The target was silicatein from Petrosia ficiformis.

Target sequence: LPETVDWRTGGAVTHVKDQLRCGCSYAFAAVGALEGAAALARGRTASLSEQNVLDCSVPYGNHGCSCEDVNNAFMYVIDNGGLDTTSSYPYVSRQYYCKFKSSGVGATATGIVTISSGDESSLESALATAGPVAVYIDASHSSFQFYKYGVLNVPNCSRSKLSHAMILIGYGTTSSKKYWLLKNSWGPNWGISGYIKMSRGMSNQCGIATYASFPTL

Starting minibinder sequence: MIKFDENIKTPEELKAFMERFERETLALEEATSDIEKIAKHYEGAIASLYQAAKTSPDEPLALLLRKAKLRLLRQYNELGQQ

In silico complex, binder last:
Amino acid sequence: LPETVDWRTGGAVTHVKDQLRCGCSYAFAAVGALEGAAALARGRTASLSEQNVLDCSVPYGNHGCSCEDVNNAFMYVIDNGGLDTTSSYPYVSRQYYCKFKSSGVGATATGIVTISSGDESSLESALATAGPVAVYIDASHSSFQFYKYGVLNVPNCSRSKLSHAMILIGYGTTSSKKYWLLKNSWGPNWGISGYIKMSRGMSNQCGIATYASFPTL
Amino acid sequence: MIKFDENIKTPEELKAFMERFERETLALEEATSDIEKIAKHYEGAIASLYQAAKTSPDEPLALLLRKAKLRLLRQYNELGQQ
């Protein structure tokens, strides 16, 4: 495997988005993973619609702005035969009834790959070979919420009580600290231009490998 | 919102579920033009079919449940285009 991975250099990562006052990080993580898979398959991707997931994955167990599950979003995309582009189905940070339009489809999916829970080695391999991966973390600590720079290390972070979904886009080492590189959905003014480096190889810190998955096209 | 919390174990129960859904859909559409209420009715039925298909140990029945789910998903999408 490469010593460093950053999928932004390959064009597999769209701009940093902002969920605003809607508790739908699952939608942003699922869409980010699908954008990555589509870019790798086609060499370029358009921004895909989190609003489409937000409004339309309710029958699959999601609750709009009241959370739920990246894998429910992937199952919706698979059954539905696609997900609309952002331009076809823009983000309005509030749940509405489903307005999916088949003419607006930007990507499809046929399956879901899940990572063995807690297995950071498998997560590293999947990220390096398959592209961006949707992950969950314990984001309940203030050091995450007010993160500014560096490699975040939260020794008392939960490995099982997960509160926030994000898109894993890379890994590496800086100043002898191994990190995971993640794209958040809190806008470009949070963290490092909307990104965070979190400790890697520290016994699944913050549960980053606990509930990770990515779509297949 | 009308929830369809059905424990569908046979093709006959699936047929009864779909007939009940169709009757209730017609009654609801006659009583209201509120697309959000009608959409929630579909969401409940799709969720019930999805869960039943996912947990069914009987593969032929699971296939029928998935087909019914996809049929309702298509109708649900058409509703949002009104």
């Amino acid at each position: 495997l490469p010593e460093t991975v950053d999928w932004r250099t390959g064009g597999a990562v769209t701009h940093v988005k902002d969920q605003l006052r809607c508790g739908c990080s699952y939608a942003f993580a699922a869409v980010g993973a699908l954008e990555g898979a589509a870019a790798l398959a086609r060499g370029r991707t358009a921004s895909l619609s989190e609003q489409n997931v937000l409004d339309c994955s309710v029958p699959y167990g999601n609750h709009g702005c009241s959370c739920e599950d990246v894998n429910n979003a992937f199952m919706y995309v698979i059954d539905n035969g696609g997900l609309d582009t952002t331009s076809s189905y823009p983000y309005v940070s509030r749940q509405y009834y489903c307005k999916f339009k088949s003419s607006g489809v930007g990507a499809t999916a046929t399956g879901i790959v899940t990572i063995s829970s807690g297995d950071e080695s498998s997560l590293e391999s999947a990220l390096a070979t398959a592209g961006p991966v949707a992950v969950y973390i314990d984001a309940s600590h203030s050091s995450f919420q007010f993160y500014k720079y560096g490699v975040l290390n939260v020794p008392n972070c939960s490995r099982s009580k997960l509160s926030h979904a994000m898109i894993l886009i890379g890994y590496g080492t800086t100043s002898s600290k191994k990190y995971w590189l993640l794209k958040n959905s809190w806008g470009p003014n949070w963290g490092i231009s909307g990104y965070i480096k979190m400790s890697r190889g520290m016994s699944n810190q913050c549960g980053i490998a606990t509930y990770a998955s990515f779509p297949t096209l | 919102m009308i929830k369809f919390d059905e424990n569908i174990k046979t093709p006959e129960e699936l047929k009864a579920f779909m007939e009940r859904f169709e009757r209730e859909t017609l009654a609801l559409e006659e009583a209201t033009s509120d697309i959000e209420k009608i959409a929630k009715h579909y969401e409940g039925a799709i969720a019930s079919l999805y869960q039943a298909a996912k947990t069914s140990p009987d593969e032929p029945l699971a296939l029928l449940l998935r087909k019914a789910k996809l049929r309702l998903l298509r109708q649900y999408n058409e509703l949002g285009q009104q």

All structures and binding effects described here were computed rather than measured, and may be mistaken.

## Variant 1

For I35T+K69I+L70K+G80K, predicted binding was far lower than for the starting design, which remained the baseline. On binder helix 2, the smaller T35 lost contact with target Y97. On helix 3, I69 and K70 lay against target D79, but the salt bridge from position 69 was gone. Although K80 gained a hydrogen bond to the backbone of target C98, the binder shifted, and the losses probably outweighed the gains.

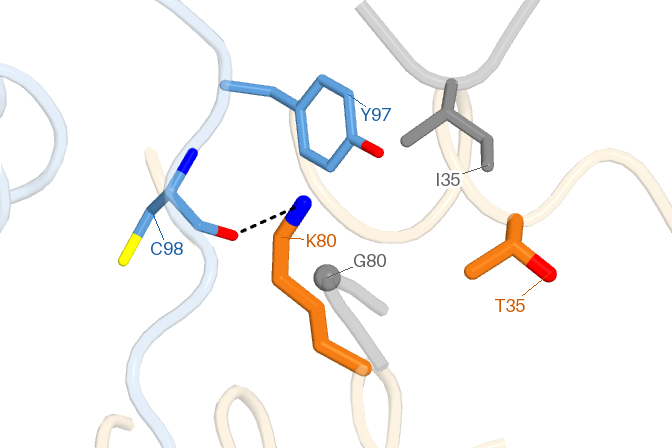
G80K and I35T near target Y97 and C98, with old side chains gray, new ones orange and target residues blue. Only one of the repeated predictions is pictured each time, with dashes for its possible hydrogen bonds; only those that persist from model to model count as bonds in the text.

## Variant 2

A39V+E43V+A47L+N77Y brought a large loss of predicted affinity. In the baseline, binder E43 and A47 on helix 2 rested against target P59, while N77 on helix 3 hydrogen-bonded to target N80. Larger side chains at 47 and 77 may have crowded these contacts, but the variant could not be placed reliably.

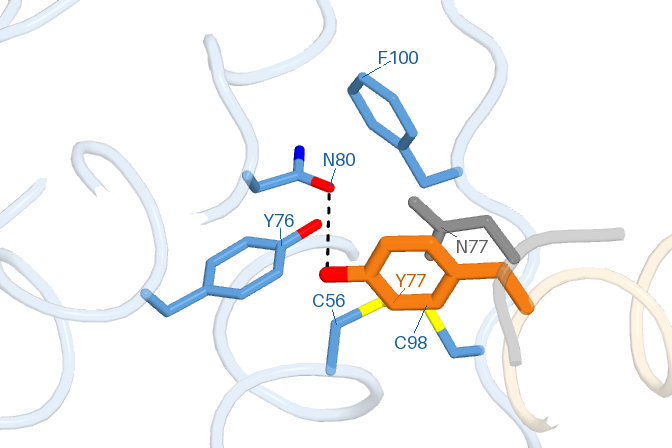
N77Y among target Y76, N80 and F100.

## Variant 3

The T10S+Y50L+P60A+L73Y variant was predicted to associate far less readily than the baseline, and its binding position was uncertain. Binder T10 and P60 had made no lasting contact, so suspicion fell on the other edits. One removed the aromatic ring beside target Y60, and the other replaced a leucine lying against target D79 and N80.

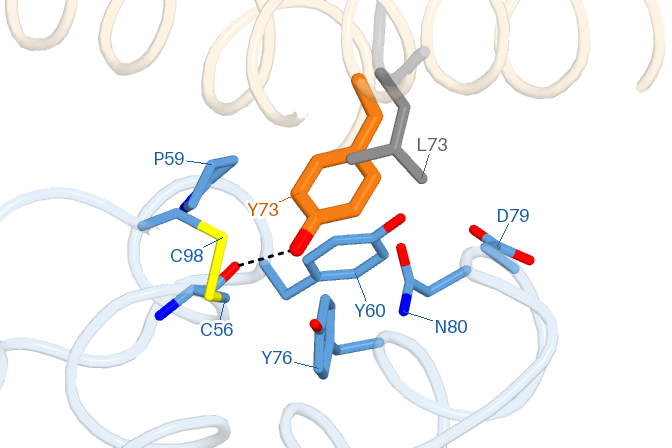
L73Y near target P59, Y60, D79 and N80.

## Variant 4

With I35V+L73F, engagement with the target likely faded sharply, and no dependable complex emerged. Valine shortened the binder side chain that had met target Y97, while phenylalanine put a rigid ring at position 73. That site may have lacked room for an aromatic residue, although the two edits were not separated.

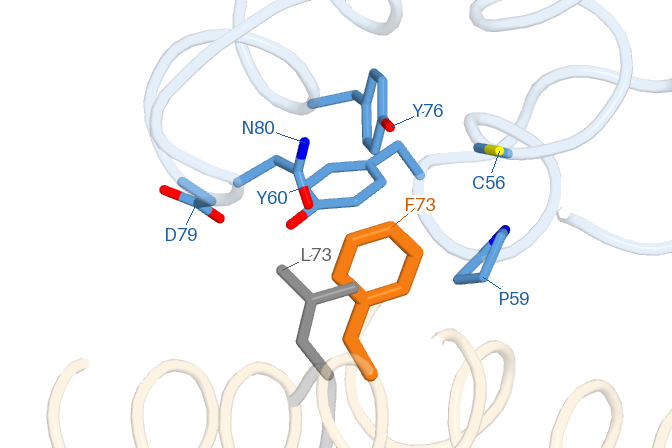
L73F near target Y76, D79 and N80.

## Variant 5

E29M+A45G+L61V+Q75E seemed not to matter for predicted binding. These positions, spread over all three binder helices, made no persistent target contact before or after. Binder E36 lost its contact with target Y97 at no apparent cost. The starting design remained the baseline.

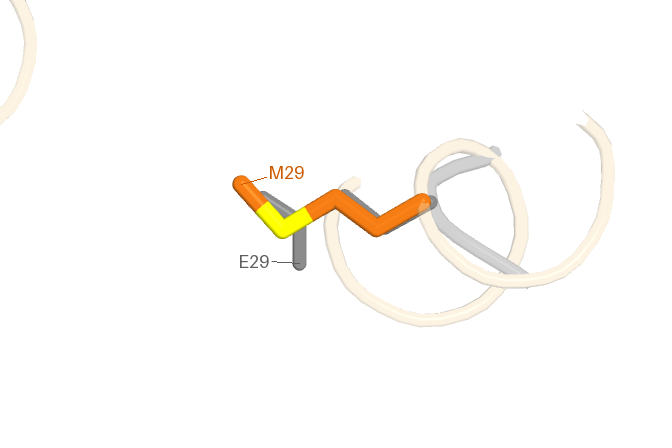
E29M, with no target residue close enough to draw.

## Variant 6

The predicted effect of Y50H+K54R on binding was an improvement, and both helix 2 edits entered the baseline. Binder H50 lay against target Y60 as the tyrosine had, and neither lysine nor arginine at 54 held a target contact. The smaller polar ring may have fitted better, but the contacts did not explain the gain or show which edit supplied it.

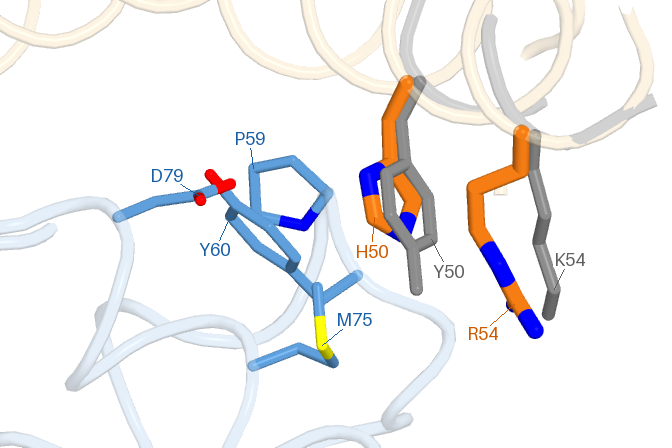
Y50H and K54R with target P59, Y60, M75 and D79.

## Variant 7

For E43Y+A47L+K69F+L73Y, computed binding was far lower than for the new baseline. The edits enlarged two binder residues facing target P59 and put rings at two facing target D79, removing the charge of K69. Crowding and a lost salt bridge were plausible causes, though the modelled complex was too uncertain to confirm either.

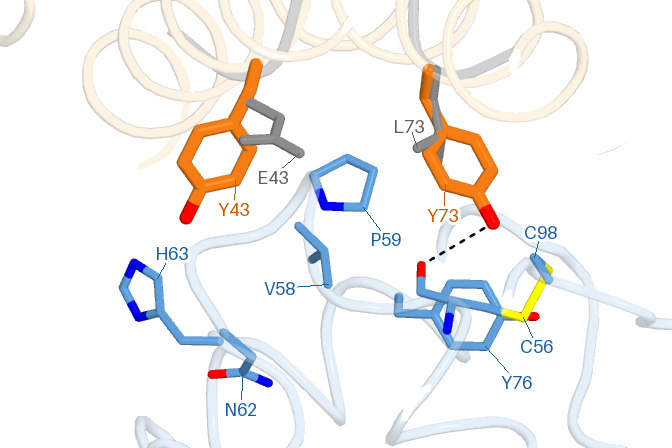
L73Y and E43Y near target V58, P59 and Y76, with the baseline binder superimposed on the variant.

## Variant 8

E36P+A39Q+H41F+L79V gave a gain in predicted affinity and became the baseline. On binder helix 2, A39 had only grazed target Y97. The longer glutamine reached target Y97 and C98 and hydrogen-bonded to the C98 backbone, a natural role for an amide. Binder P36 kept the contact with target Y97, while F41 and V79 stayed outside the interface. A39Q was thus the likeliest contributor, though it was not tested alone.

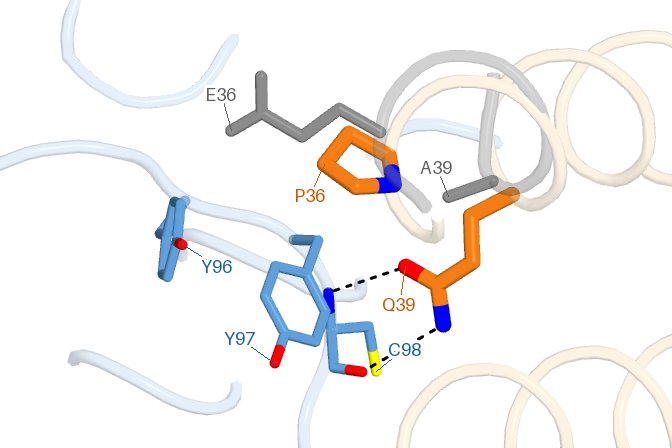
A39Q and E36P beside target Y96, Y97 and C98.

## Variant 9

The P11K+E13Q+E29M+Q75E variant was expected to associate about as readily as the baseline, and was not kept. Three edits lay on binder helix 1 and one on helix 3. None of these positions engaged the target, which probably explained why changing their chemistry mattered so little.

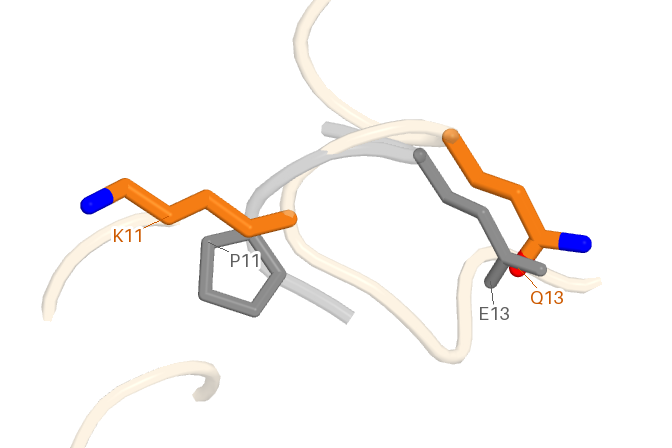
P11K and E13Q, with no target residue nearby.

## Variant 10

The modelled engagement of A47W+H50W+R66K+L73S fell steeply, leaving no trustworthy bound arrangement. Two bulky tryptophans replaced binder residues that had fitted against target P59 and Y60. On helix 3, lysine replaced an arginine that by now formed a salt bridge with target D79, and serine removed most of the nonpolar surface of L73. Either excess bulk or lost packing could have been responsible.

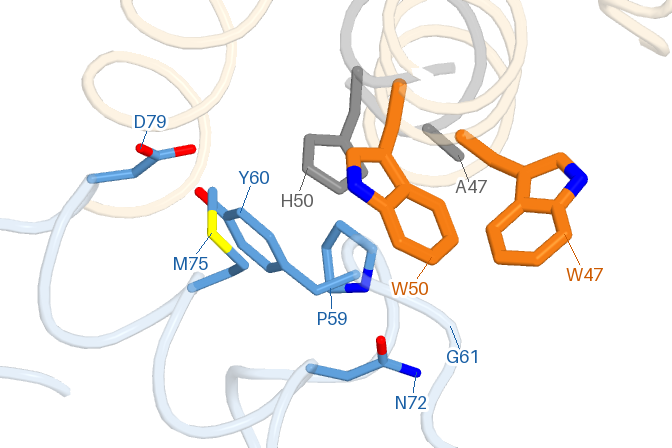
H50W and A47W near target P59, Y60 and M75.

## Variant 11

I2V+K40D+S48L+K67E seemed to help predicted binding slightly, and all four edits were carried forward. Binder position 2 lay in a loop, 40 and 48 on helix 2, and 67 on helix 3. None touched the target consistently, so contacts did not account for the small gain. An indirect effect of helix packing or more negative charge was possible.

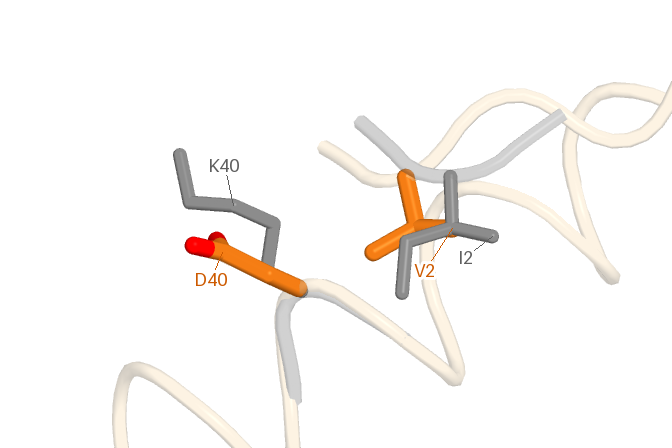
I2V and K40D, with no target residue within drawing range.

## Variant 12

Judged against the baseline, the effect of I46F+H50M+R66Y+Y76E was a large reduction in predicted binding. Binder position 46 left target P59, position 50 left target Y60 and M75, and position 76 left target C98. The salt bridge from binder R66 to target D79 also disappeared. The binder docked differently, with M50 and Y66 against target Y211, suggesting that too many of its original anchors had been removed.

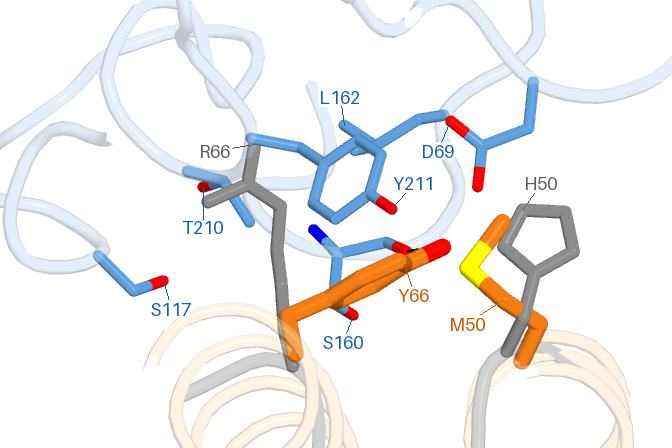
R66Y and H50M near target S160, L162, T210 and Y211, with the baseline binder superimposed on the variant.

## Variant 13

For P36E+Q39A+I46M+H50Q, predicted binding was far lower. Restoring alanine at binder position 39 removed the packing and hydrogen bond with target C98. Binder Q50 kept target Y60 but lost M75, while E36 and M46 retained their partners. New hydrogen bonds from binder R54 to target N72 and the Y60 backbone apparently did not compensate. The result supported roles for Q39 and H50 without separating them.

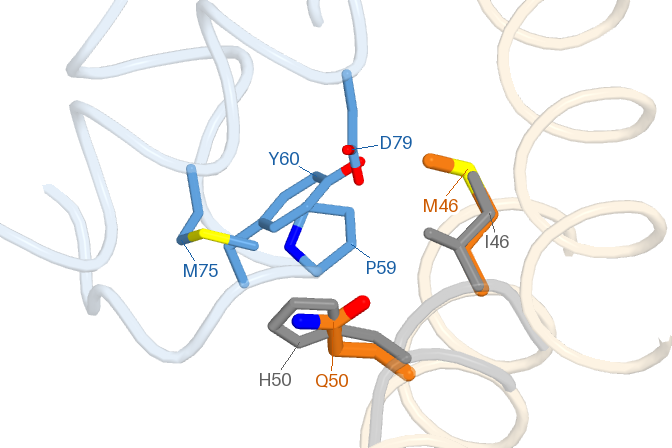
H50Q and I46M beside target P59, Y60 and M75.

## Variant 14

Q39Y+A47N+R66H+Q81W led to a loss of predicted affinity. Binder Y39 preserved the hydrogen bond to target C98, and N47 added one to the backbone of target P59. However, the shorter, mostly neutral H66 scarcely reached target D79, and W81, at the end of helix 3, kept the backbone hydrogen bond to target F100 but lost that to K99. Binder I35 also left target Y97. The missing salt bridge and hydrogen bond were plausible causes.

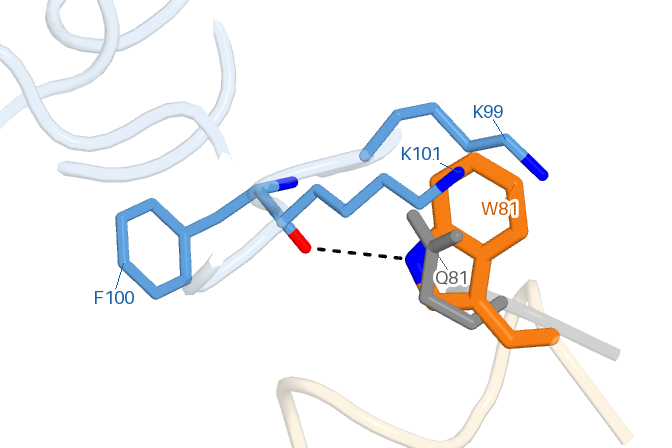
Q81W beside target K99, F100 and K101.

## Variant 15

With H50Q+L64F+K69I+Q81R, engagement likely weakened greatly, and the binder had no well-defined placement. Binder L64 had been outside the interface, but H50 had met target Y60 and M75, and K69 had paired with target D79, which isoleucine could not do. Arginine at 81 also put a positive charge where glutamine had approached target K99 and K101, possibly causing repulsion.

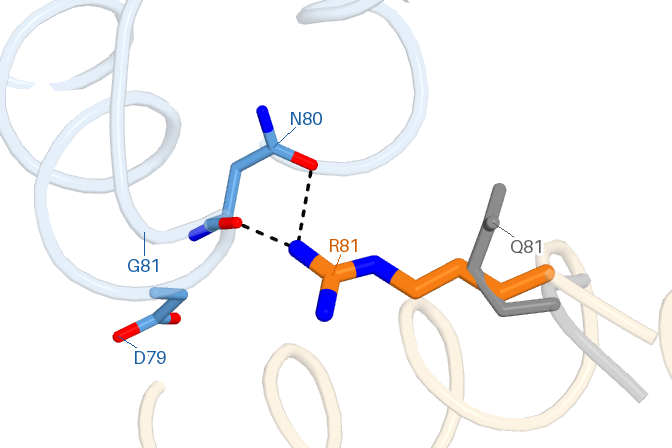
Q81R near target D79, N80 and G81, with the baseline binder superimposed on the variant.

## Variant 16

I8V+E59P appeared to leave predicted binding about unchanged, and was not adopted. Neither binder position, 8 in a loop or 59 on helix 3, held a target contact. A new contact between binder M1 and target V58 brought no evident benefit.

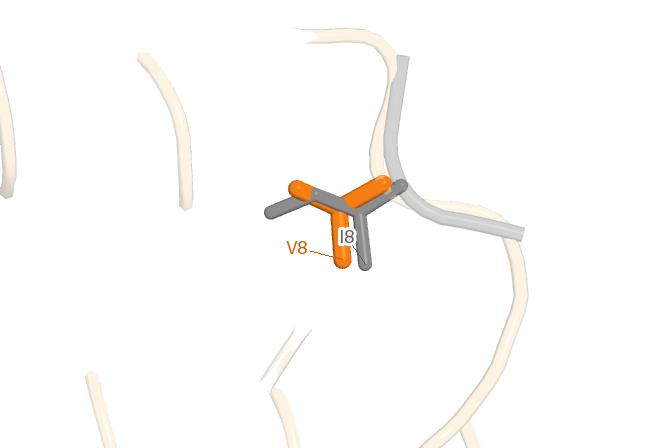
I8V, with no target residue close enough to show.

## What the predictions favored

The best design was variant 11, whose predicted binding was far better than that of the starting design. It carried I2V+E36P+A39Q+K40D+H41F+S48L+Y50H+K54R+K67E+L79V.

Final sequence: MVKFDENIKTPEELKAFMERFERETLALEEATSDIPKIQDFYEGAIALLHQAARTSPDEPLALLLREAKLRLLRQYNEVGQQ

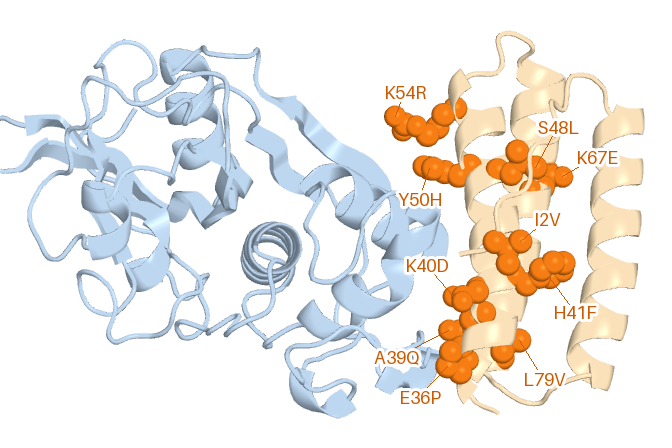
The final complex, with the target pale blue, the binder pale orange and side chains that differ from the start as orange spheres.

Two binder helices carried the confidently modelled interface. On helix 2, the predictions favored nonpolar I35 and P36 against target Y97, and a residue at 39, such as glutamine, able to reach and hydrogen-bond to the backbone of target C98. Binder E43, I46 and the small A47 covered target P59, while the compact ring of H50 met target Y60 and M75.

On helix 3, they favored positive R66 and K69 opposite target D79, with leucines at 70 and 73 packed alongside and binder Y76 against target C98. Neutral amides completed the interface, with binder N77 hydrogen-bonding to target N80, and Q81 to the backbone of target K99 and F100.

The predictions disfavored variants that enlarged binder A47, removed a positive charge facing target D79, or exchanged binder L73 for an aromatic residue or serine. Because every variant combined several edits, these preferences remained inferences about individual positions.